Editing a minibinder against a Helicobacter periplasmic protein

The target is a periplasmic protein from Helicobacter.

Target sequence: MRFLVVFLLIFGINLGAKNIEEGLKFLEIPNAKKEVLREAMIEFYKQRQNYHKNNEIVEYGILSEIAKNGYGSVNFVEYQRKLENIYQDYIHAKITFYRSIGQILDEQEIVNLMEFIGED

Starting binder: MKLNPEEKKIGESIYDKLSAISSDKDFAEALNSLSPDEFALLIYYQYYKEDDEFLLRILKVFFFF

Modelled complex:
Amino acid sequence: MRFLVVFLLIFGINLGAKNIEEGLKFLEIPNAKKEVLREAMIEFYKQRQNYHKNNEIVEYGILSEIAKNGYGSVNFVEYQRKLENIYQDYIHAKITFYRSIGQILDEQEIVNLMEFIGED
Amino acid sequence: MKLNPEEKKIGESIYDKLSAISSDKDFAEALNSLSPDEFALLIYYQYYKEDDEFLLRILKVFFFF
Repeated sequence: MRFLVVFLLIFGINLGAKNIEEGLKFLEIPNAKKEVLREAMIEFYKQRQNYHKNNEIVEYGILSEIAKNGYGSVNFVEYQRKLENIYQDYIHAKITFYRSIGQILDEQEIVNLMEFIGED
Repeated sequence: MKLNPEEKKIGESIYDKLSAISSDKDFAEALNSLSPDEFALLIYYQYYKEDDEFLLRILKVFFFF
């Protein structure tokens, strides 16, 4: 248990004010930054869906070929290459998204974002 | 960006559906089931609602799911 949580419970106004303040700081991001963030999120979502679709097609293809043509007929080296390319493309898309985050948000805004995400 | 009335209805329907989900896992599954076009409509509708908490919830999915 974090000692800050116990301390903030004693000062409930501070805990509530911190959460509200963090939300207000995120809202204080210029609308132009929010629009760029939304566009980055839309682009990254597209890449996430491409990854899921492409990975599913290849893995289903492996199983389908085994079932139809037998284990010994499958070119596992080529399937491995396809999966590696799909994974690499997704990693590049994910890193591109984090770069966008770093270009759009300043360091304090990222700290505030991490605090909201860490609240469960 | 401006949404036409049909696009608003689609975005609103998706927003209402996802907003009702309390479980982060179930939210992520519902979000990840969207087509790229549906996700774009959801995000543009979120702009009209100005629901920044919902935007953050989507970002949480990107980082952890």

All structures and binding effects here are computed predictions, not experimental findings.

The first round makes the binder edits Phe39→Tyr/Leu55→Ile/Leu56→Ile/Phe62→Lys. All the old side chains lie against the target: Phe39 on Ile42 and Tyr45, Leu55 on Arg38 and Met41, Leu56 on Phe26 and Phe116, and Phe62 among Met41, Phe44, Tyr45, Arg48 and Phe97. The set is predicted to fall far short of the starting design, which remains the template, the best design so far. No reliable binding arrangement emerges. A charged lysine in a largely oily pocket is one plausible cause.

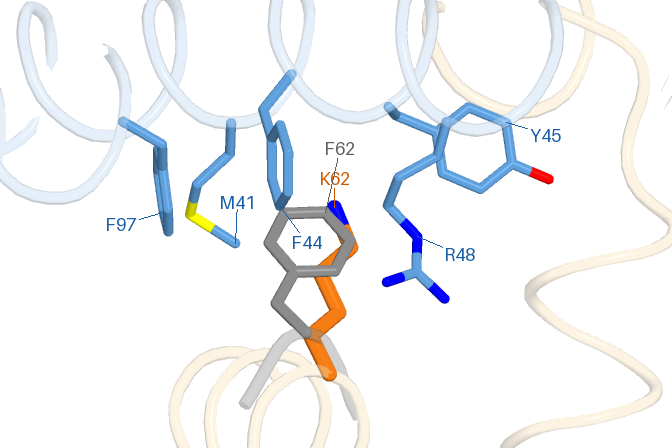
Phe62→Lys, laid onto the starting pose by target Met41, Phe44 and Phe97, with the old side chain gray, the new one orange and target residues blue. Throughout, dashed lines are the polar contacts of just the one model drawn; the text counts only contacts that most of the models share.

Next comes Phe39→Leu/Tyr47→Phe/Leu55→Glu/Phe65→Tyr. Binder Tyr47 rests on target Arg38, as Leu55 does, while Phe65 only grazes Arg48. In this variant, the predicted hold on the target is far weaker. Again the binder finds no convincing placement, perhaps because glutamate puts a charge where leucine covered target Met41.

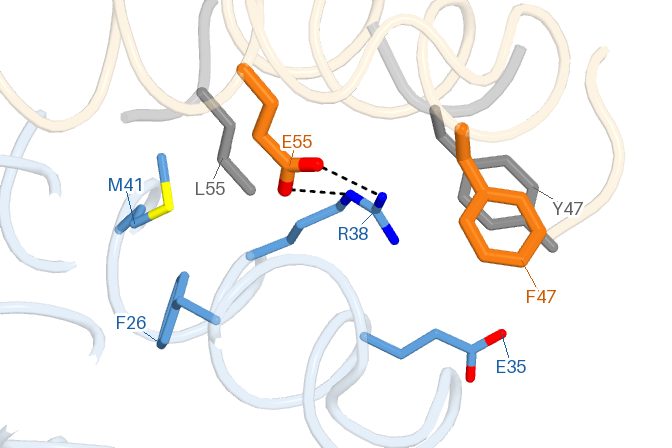
Leu55→Glu and Tyr47→Phe, with target Glu35, Arg38 and Met41.

Phe39→Met/Phe62→Ala replaces both binder rings that lean on target Tyr45. Modelling suggests that the pair greatly hinders recognition. Met39 loses target Ile42, Ala62 loses Met41 and Arg48, and the backbone hydrogen bonds from binder Leu31 and Leu34 to Tyr45 disappear. Alanine probably leaves too much of the pocket empty.

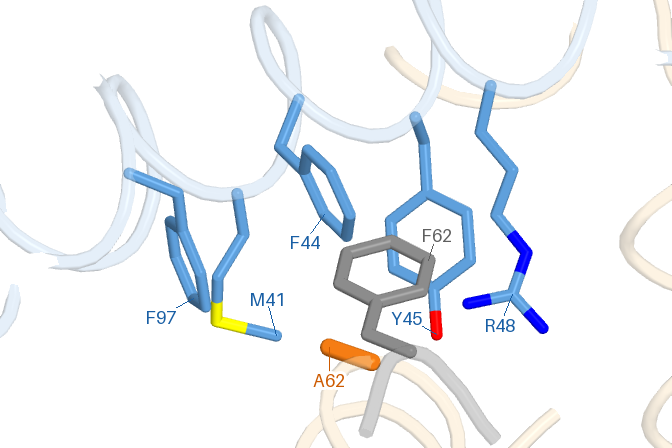
Phe62→Ala beside target Met41, Phe44, Tyr45, Arg48 and Phe97.

Leu56→Phe/Leu59→Trp enlarges two residues on the binder's fourth helix, where Leu56 meets target Phe26 and Phe116, and Leu59 meets Met41 and Phe97. Carrying these edits, the binder is expected to attach less firmly. Trp59 adds target Leu37, Ile101 and Leu113, but Phe56 loses Phe26 and binder Phe63 slips off Phe97. The extra bulk may displace neighbouring side chains.

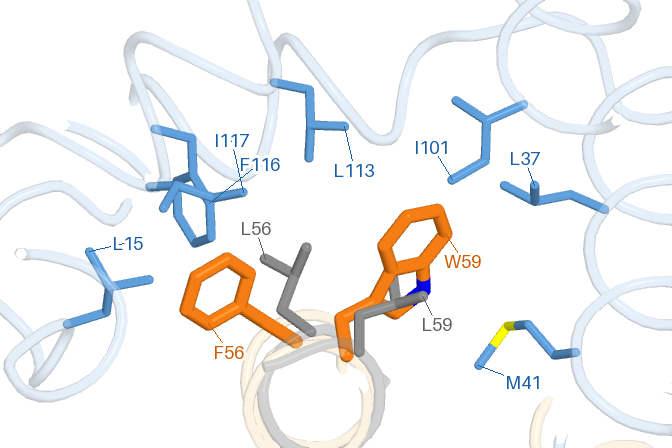
Leu59→Trp and Leu56→Phe, with target Leu37, Met41, Ile101, Leu113 and Phe116.

Leu34→Val/Ser35→Ile/Leu59→Ile/Phe62→Tyr revisits the fourth helix and alters a binder loop, where Leu34's backbone bonds to target Tyr45 and Gln49 and Ser35 brushes Tyr45. Predicted affinity stands below the template's. Tyr62 keeps the old ring's contacts and hydrogen-bonds to the backbone of target Met41. However, Val34 loses Gln49, and both Ile59 and binder Phe63 leave Phe97. One new bond may not repay that disruption.

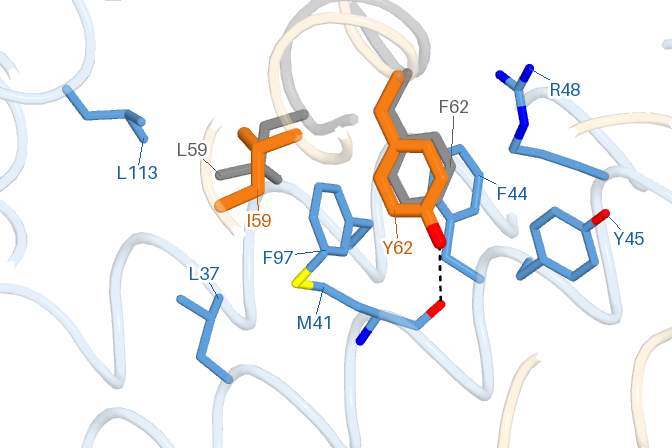
Phe62→Tyr and Leu59→Ile, with target Met41, Tyr45, Phe97 and Leu113.

Tyr44→Arg/Gln46→Asn moves to the binder's third helix. Tyr44 hydrogen-bonds to target Glu39 and lies on Ile42, while Gln46 hydrogen-bonds to Arg38. The pair is predicted to outperform the template and takes its place. Arg44 forms a salt bridge with Glu39 while still covering Ile42, and the shorter Asn46 keeps the bond to Arg38. Charge pairing is the likely gain, though neither edit is tried alone.

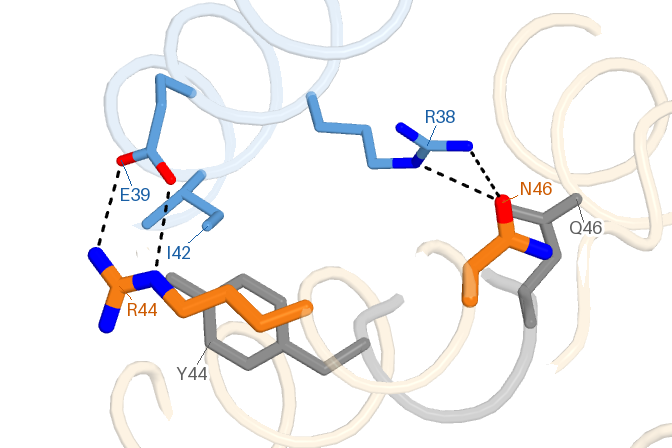
Tyr44→Arg and Gln46→Asn facing target Arg38, Glu39 and Ile42.

The next round is Tyr47→Ser/Phe63→Leu. Binder Tyr47 now only skims target Glu35 and Arg38, whereas Phe63 sits against Phe97, Tyr98, Ile101 and Ile117. The modelled hold is essentially unchanged, so the template stays. Ser47 hydrogen-bonds to Glu35, Leu63 retains only Tyr98 and Ile117, and binder Lys60 loses its salt bridge to target Asp120. Gains and losses may cancel.

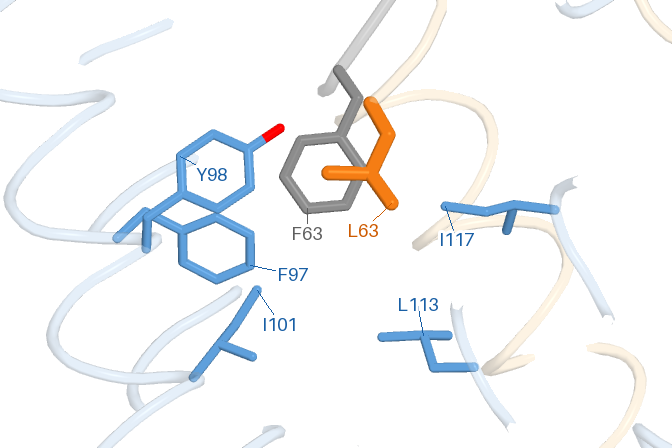
Phe63→Leu among target Phe97, Tyr98, Ile101, Leu113 and Ile117.

Pro36→Val/Phe62→Ala changes a binder proline resting on target Lys46, along with the ring in the Met41 pocket. The model suggests that this hinders recognition. Val36 adds target Gln49, but Ala62 touches only Met41. Both alanine variants have lost ground with different partner edits, which points to an underfilled pocket.

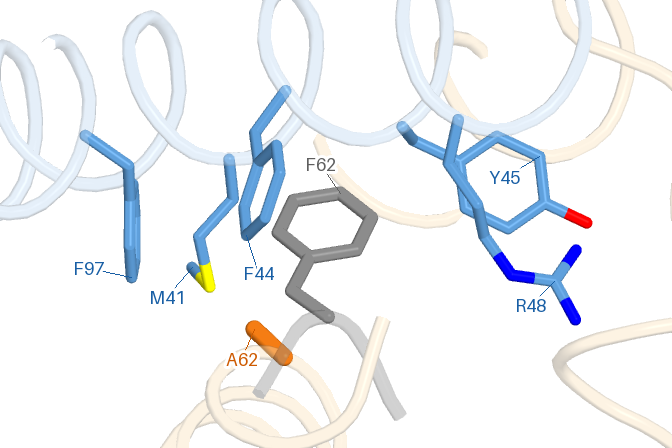
Phe62→Ala with target Met41, Phe44, Tyr45, Arg48 and Phe97.

In Phe39→Met/Lys60→Phe/Val61→Leu/Phe64→Ile, binder Phe39 starts on target Met41, Ile42 and Tyr45, Lys60 pairs with Asp120, Val61 grazes Arg48, and Phe64 covers Ile117. The binder should attach about as firmly as before, by prediction, and the edits are not kept. It shifts position, with Phe60 finding target Leu15 and Phe116, Met39 keeping only Tyr45, and Ile64 making no lasting contact. New hydrophobic packing may offset what is lost.

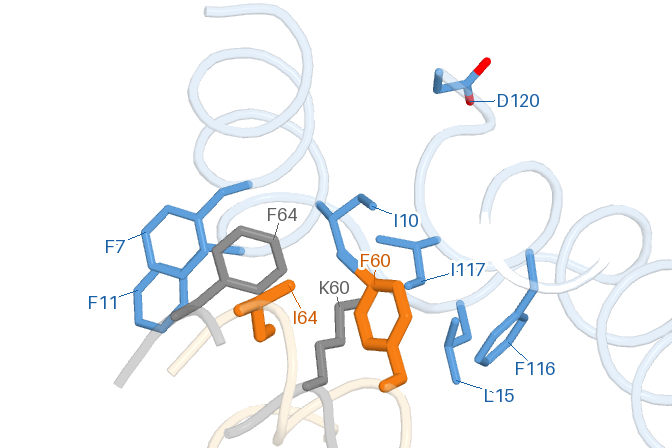
Lys60→Phe and Phe64→Ile, with target Leu15, Phe116, Ile117 and Asp120.

Ile58→Val/Phe62→Leu trims two binder residues that share target Met41. Computed affinity rises above the template's, and this becomes the new template. Val58 still meets Met41. Leu62 gives up target Tyr45 but keeps Met41, Phe44, Arg48 and Phe97, and the binder backbone at 61 and 62 now hydrogen-bonds to Arg48. Slightly smaller side chains may let the helix settle without leaving the gap that alanine does.

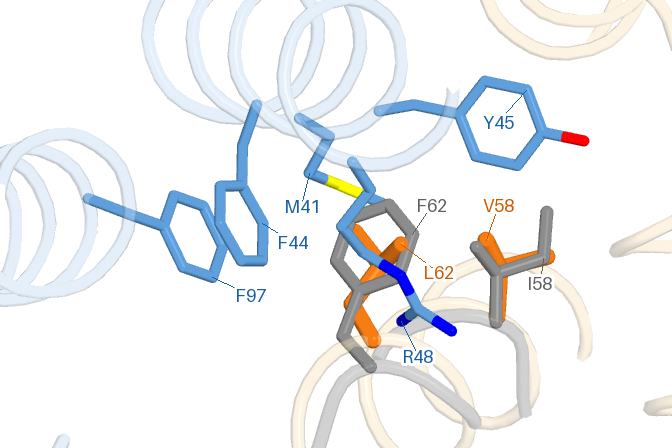
Phe62→Leu and Ile58→Val beside target Met41, Phe44, Arg48 and Phe97.

Then comes Ile43→Tyr/Tyr47→Lys/Leu55→Tyr/Leu62→Tyr. Besides Leu62 in its pocket, this replaces binder Ile43 on target Arg38 and Ile42, Tyr47 on Glu35, and Leu55 on Arg38 and Met41. The set is predicted to underperform the template badly. The binder shifts, Tyr55 moves to target Leu27, Lys47 finds no stable partner, and binder Asn32 and Asn46 lose their bonds to Arg48 and Arg38. The added rings probably crowd the interface.

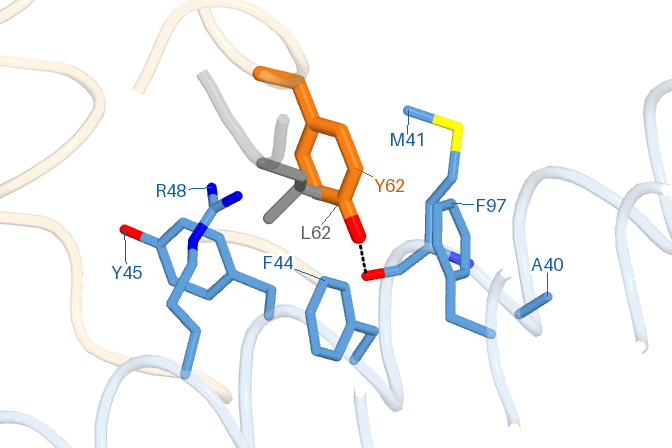
Leu62→Tyr with target Met41, Phe44, Tyr45, Arg48 and Phe97.

Leu31→Glu/Ala40→Met/Arg44→Tyr/Phe63→Tyr follows. Binder Leu31 bonds through its backbone to target Tyr45, Ala40 touches Ile42, Arg44 pairs with Glu39, and Phe63 spans Phe97, Tyr98, Ile101, Leu113 and Ile117. This variant's computed hold is much weaker. Glu31 and Met40 preserve the old contacts, but the salt bridge reverts to a hydrogen bond and Tyr63 keeps only Tyr98 and Ile117. Both changes could contribute, as a hydroxyl is costly to bury in an oily patch.

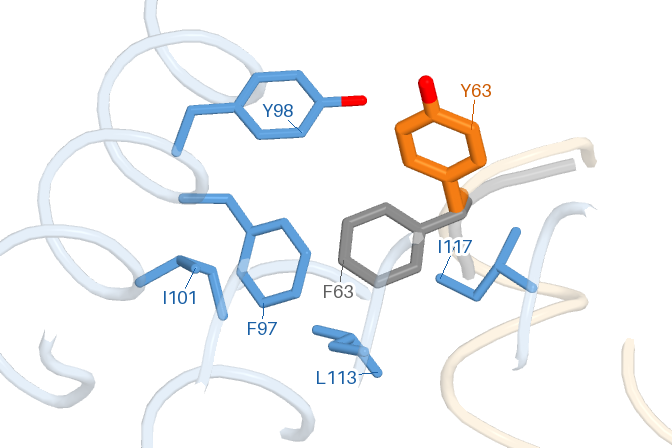
Phe63→Tyr near target Phe97, Tyr98, Ile101, Leu113 and Ile117.

With Pro36→Ala/Lys60→Asn, the old proline touches target Lys46 and Gln49, and the lysine lies on Ile117 and pairs with Asp120. Modelling suggests no real effect on recognition, and the template stands. Ala36 keeps Lys46, while Asn60 hardly reaches the target. The Asp120 salt bridge appears dispensable, perhaps because water competes for it.

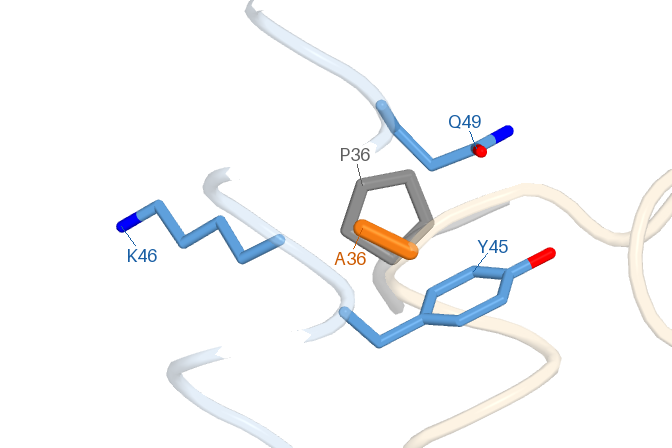
Pro36→Ala beside target Tyr45, Lys46 and Gln49.

Glu53→Gln/Leu55→Phe/Leu56→Phe/Leu59→Ile reworks the fourth helix. Binder Glu53 skims target Leu27, Leu55 covers Arg38 and Met41, Leu56 meets Phe26, Leu27 and Phe116, and Leu59 touches Leu37 and Met41. With these edits, the binder is predicted to attach less firmly. Phe55 adds Lys34 and Leu37, Phe56 swaps Leu27 for Ile29, and Ile59 keeps its partners, but binder Asn46 loses its bond to Arg38. Touching more of the target need not mean fitting it better.

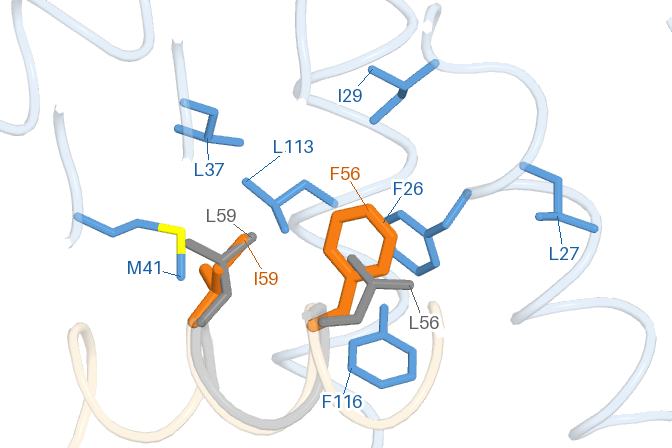
Leu56→Phe and Leu59→Ile, with target Phe26, Leu27, Leu37, Met41 and Phe116.

Ile43→Trp/Lys60→Leu replaces the binder's isoleucine on target Arg38 and Ile42, and its lysine by Ile117 and Asp120. Expected affinity lies far below the template's. Trp43 adds Met41 and Leu60 adds Phe116, yet binder Leu55 leaves Arg38 and backbone bonds to target Tyr45 and Arg48 break. Since other edits at 60 were tolerated, the bulky tryptophan is the likelier cause.

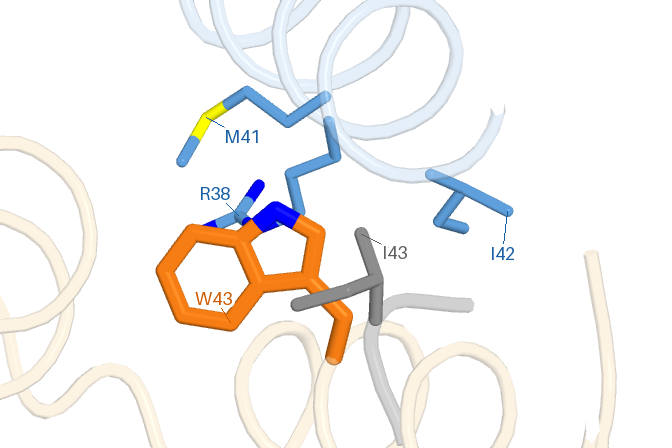
Ile43→Trp against target Arg38, Met41 and Ile42.

Ile43→Tyr/Phe63→Ile edits the same isoleucine, plus the binder ring in the patch around target Tyr98. The pair trails the template by a wide predicted margin. Tyr43 reaches target Met41, but binder Asn46 and Val61 lose their bonds to Arg38 and Arg48, and Ile63 retains only Tyr98. A ring at 43 may wedge the surfaces apart, and isoleucine, branching close to the backbone, may lack the reach needed at 63.

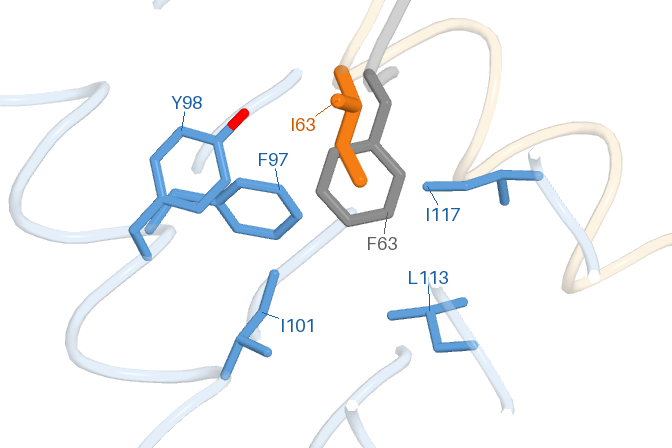
Phe63→Ile with target Phe97, Tyr98, Ile101, Leu113 and Ile117.

Ala40→Leu/Tyr47→Leu changes binder residues touching target Ile42 and Glu35, respectively. The predicted hold is about the same, and the template is retained. Each leucine inherits the old contact, while binder Arg44 comes off Ile42. These sites seem to accept a change of size with little consequence.

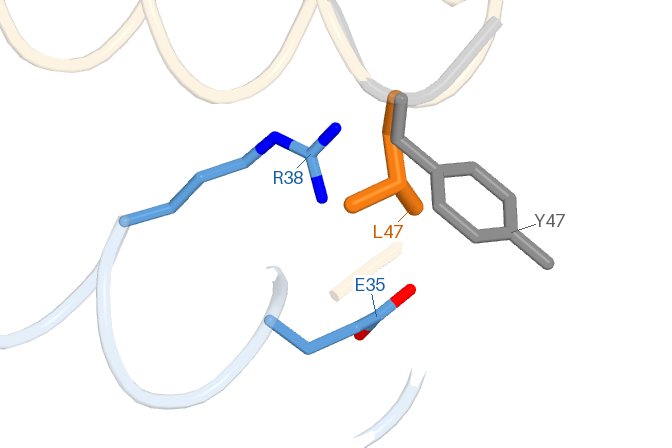
Tyr47→Leu next to target Glu35 and Arg38.

In Met1→His/Tyr47→Gly/Phe63→Leu/Phe65→Gln, binder Met1 grazes target Glu35, Tyr47 rests on it, Phe63 fills the Tyr98 patch, and Phe65 makes a backbone bond to Arg48. The model suggests that the set enhances recognition, and it becomes the template. His1 gains a backbone bond to Glu35 and lies on Glu39, Gly47 hardly engages, and Leu63 holds Tyr98, Leu113 and Ile117. Gln65 hydrogen-bonds to Arg48 and adds backbone bonds to target Tyr90 and Lys94, while binder Lys60 and Phe64 gain bonds to Ile117 and Tyr98. Shrinking 47 and 63 was neutral earlier, so better anchoring of the chain ends is a plausible, though unisolated, cause.

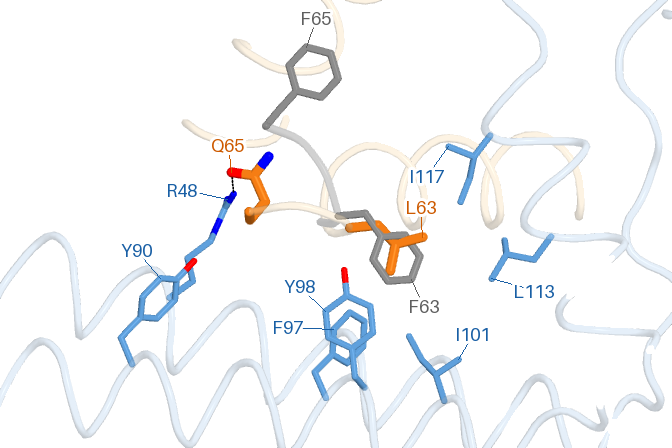
Phe63→Leu and Phe65→Gln, with target Arg48, Tyr90, Tyr98, Leu113 and Ile117.

That design is the best overall, predicted to bind far better than the start and with a confidently modelled interface. It carries Met1→His/Tyr44→Arg/Gln46→Asn/Tyr47→Gly/Ile58→Val/Phe62→Leu/Phe63→Leu/Phe65→Gln.

Final binder: HKLNPEEKKIGESIYDKLSAISSDKDFAEALNSLSPDEFALLIRYNGYKEDDEFLLRVLKVLLFQ

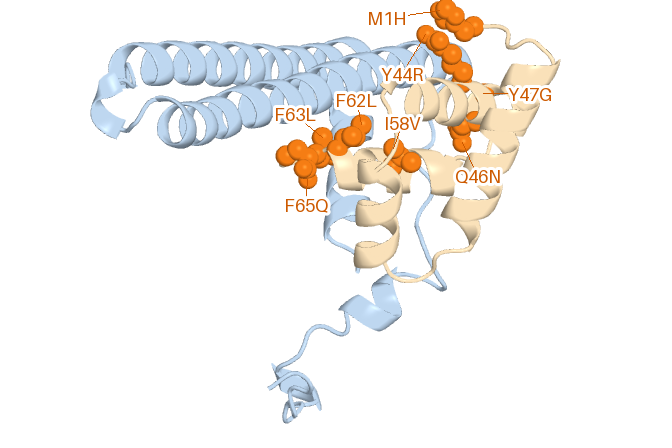
The final complex, with the target pale blue, the binder pale orange and the side chains that differ from the start as orange spheres.

For this target, the predictions favor a hydrophobic core of moderately sized side chains. Binder Leu55, Val58, Leu59 and Leu62 gather around target Met41, with the latter two reaching Phe97. Leu56 covers target Phe26 and Phe116, Leu63 sits by Tyr98, Leu113 and Ile117, and Phe39 and Ile43 cover Ile42.

Around that core, the models favor matched polar partners: binder Arg44 for target Glu39, Asn46 for Arg38, Asp52 for Lys34, and Asn32 and Gln65 for Arg48, along with backbone bonds to Tyr45. Binder positions 36, 40, 47 and 60 look more forgiving.

The predictions argue against rings at binder 43, 55, 56 and 59, isoleucine at 59 or 63, charge at 55 or 62, tyrosine at 62 or 63, and alanine at 62. Because these edits all came in groups, each warning is an inference, but together they favor filling the target's pockets without crowding out the hydrogen bonds around them.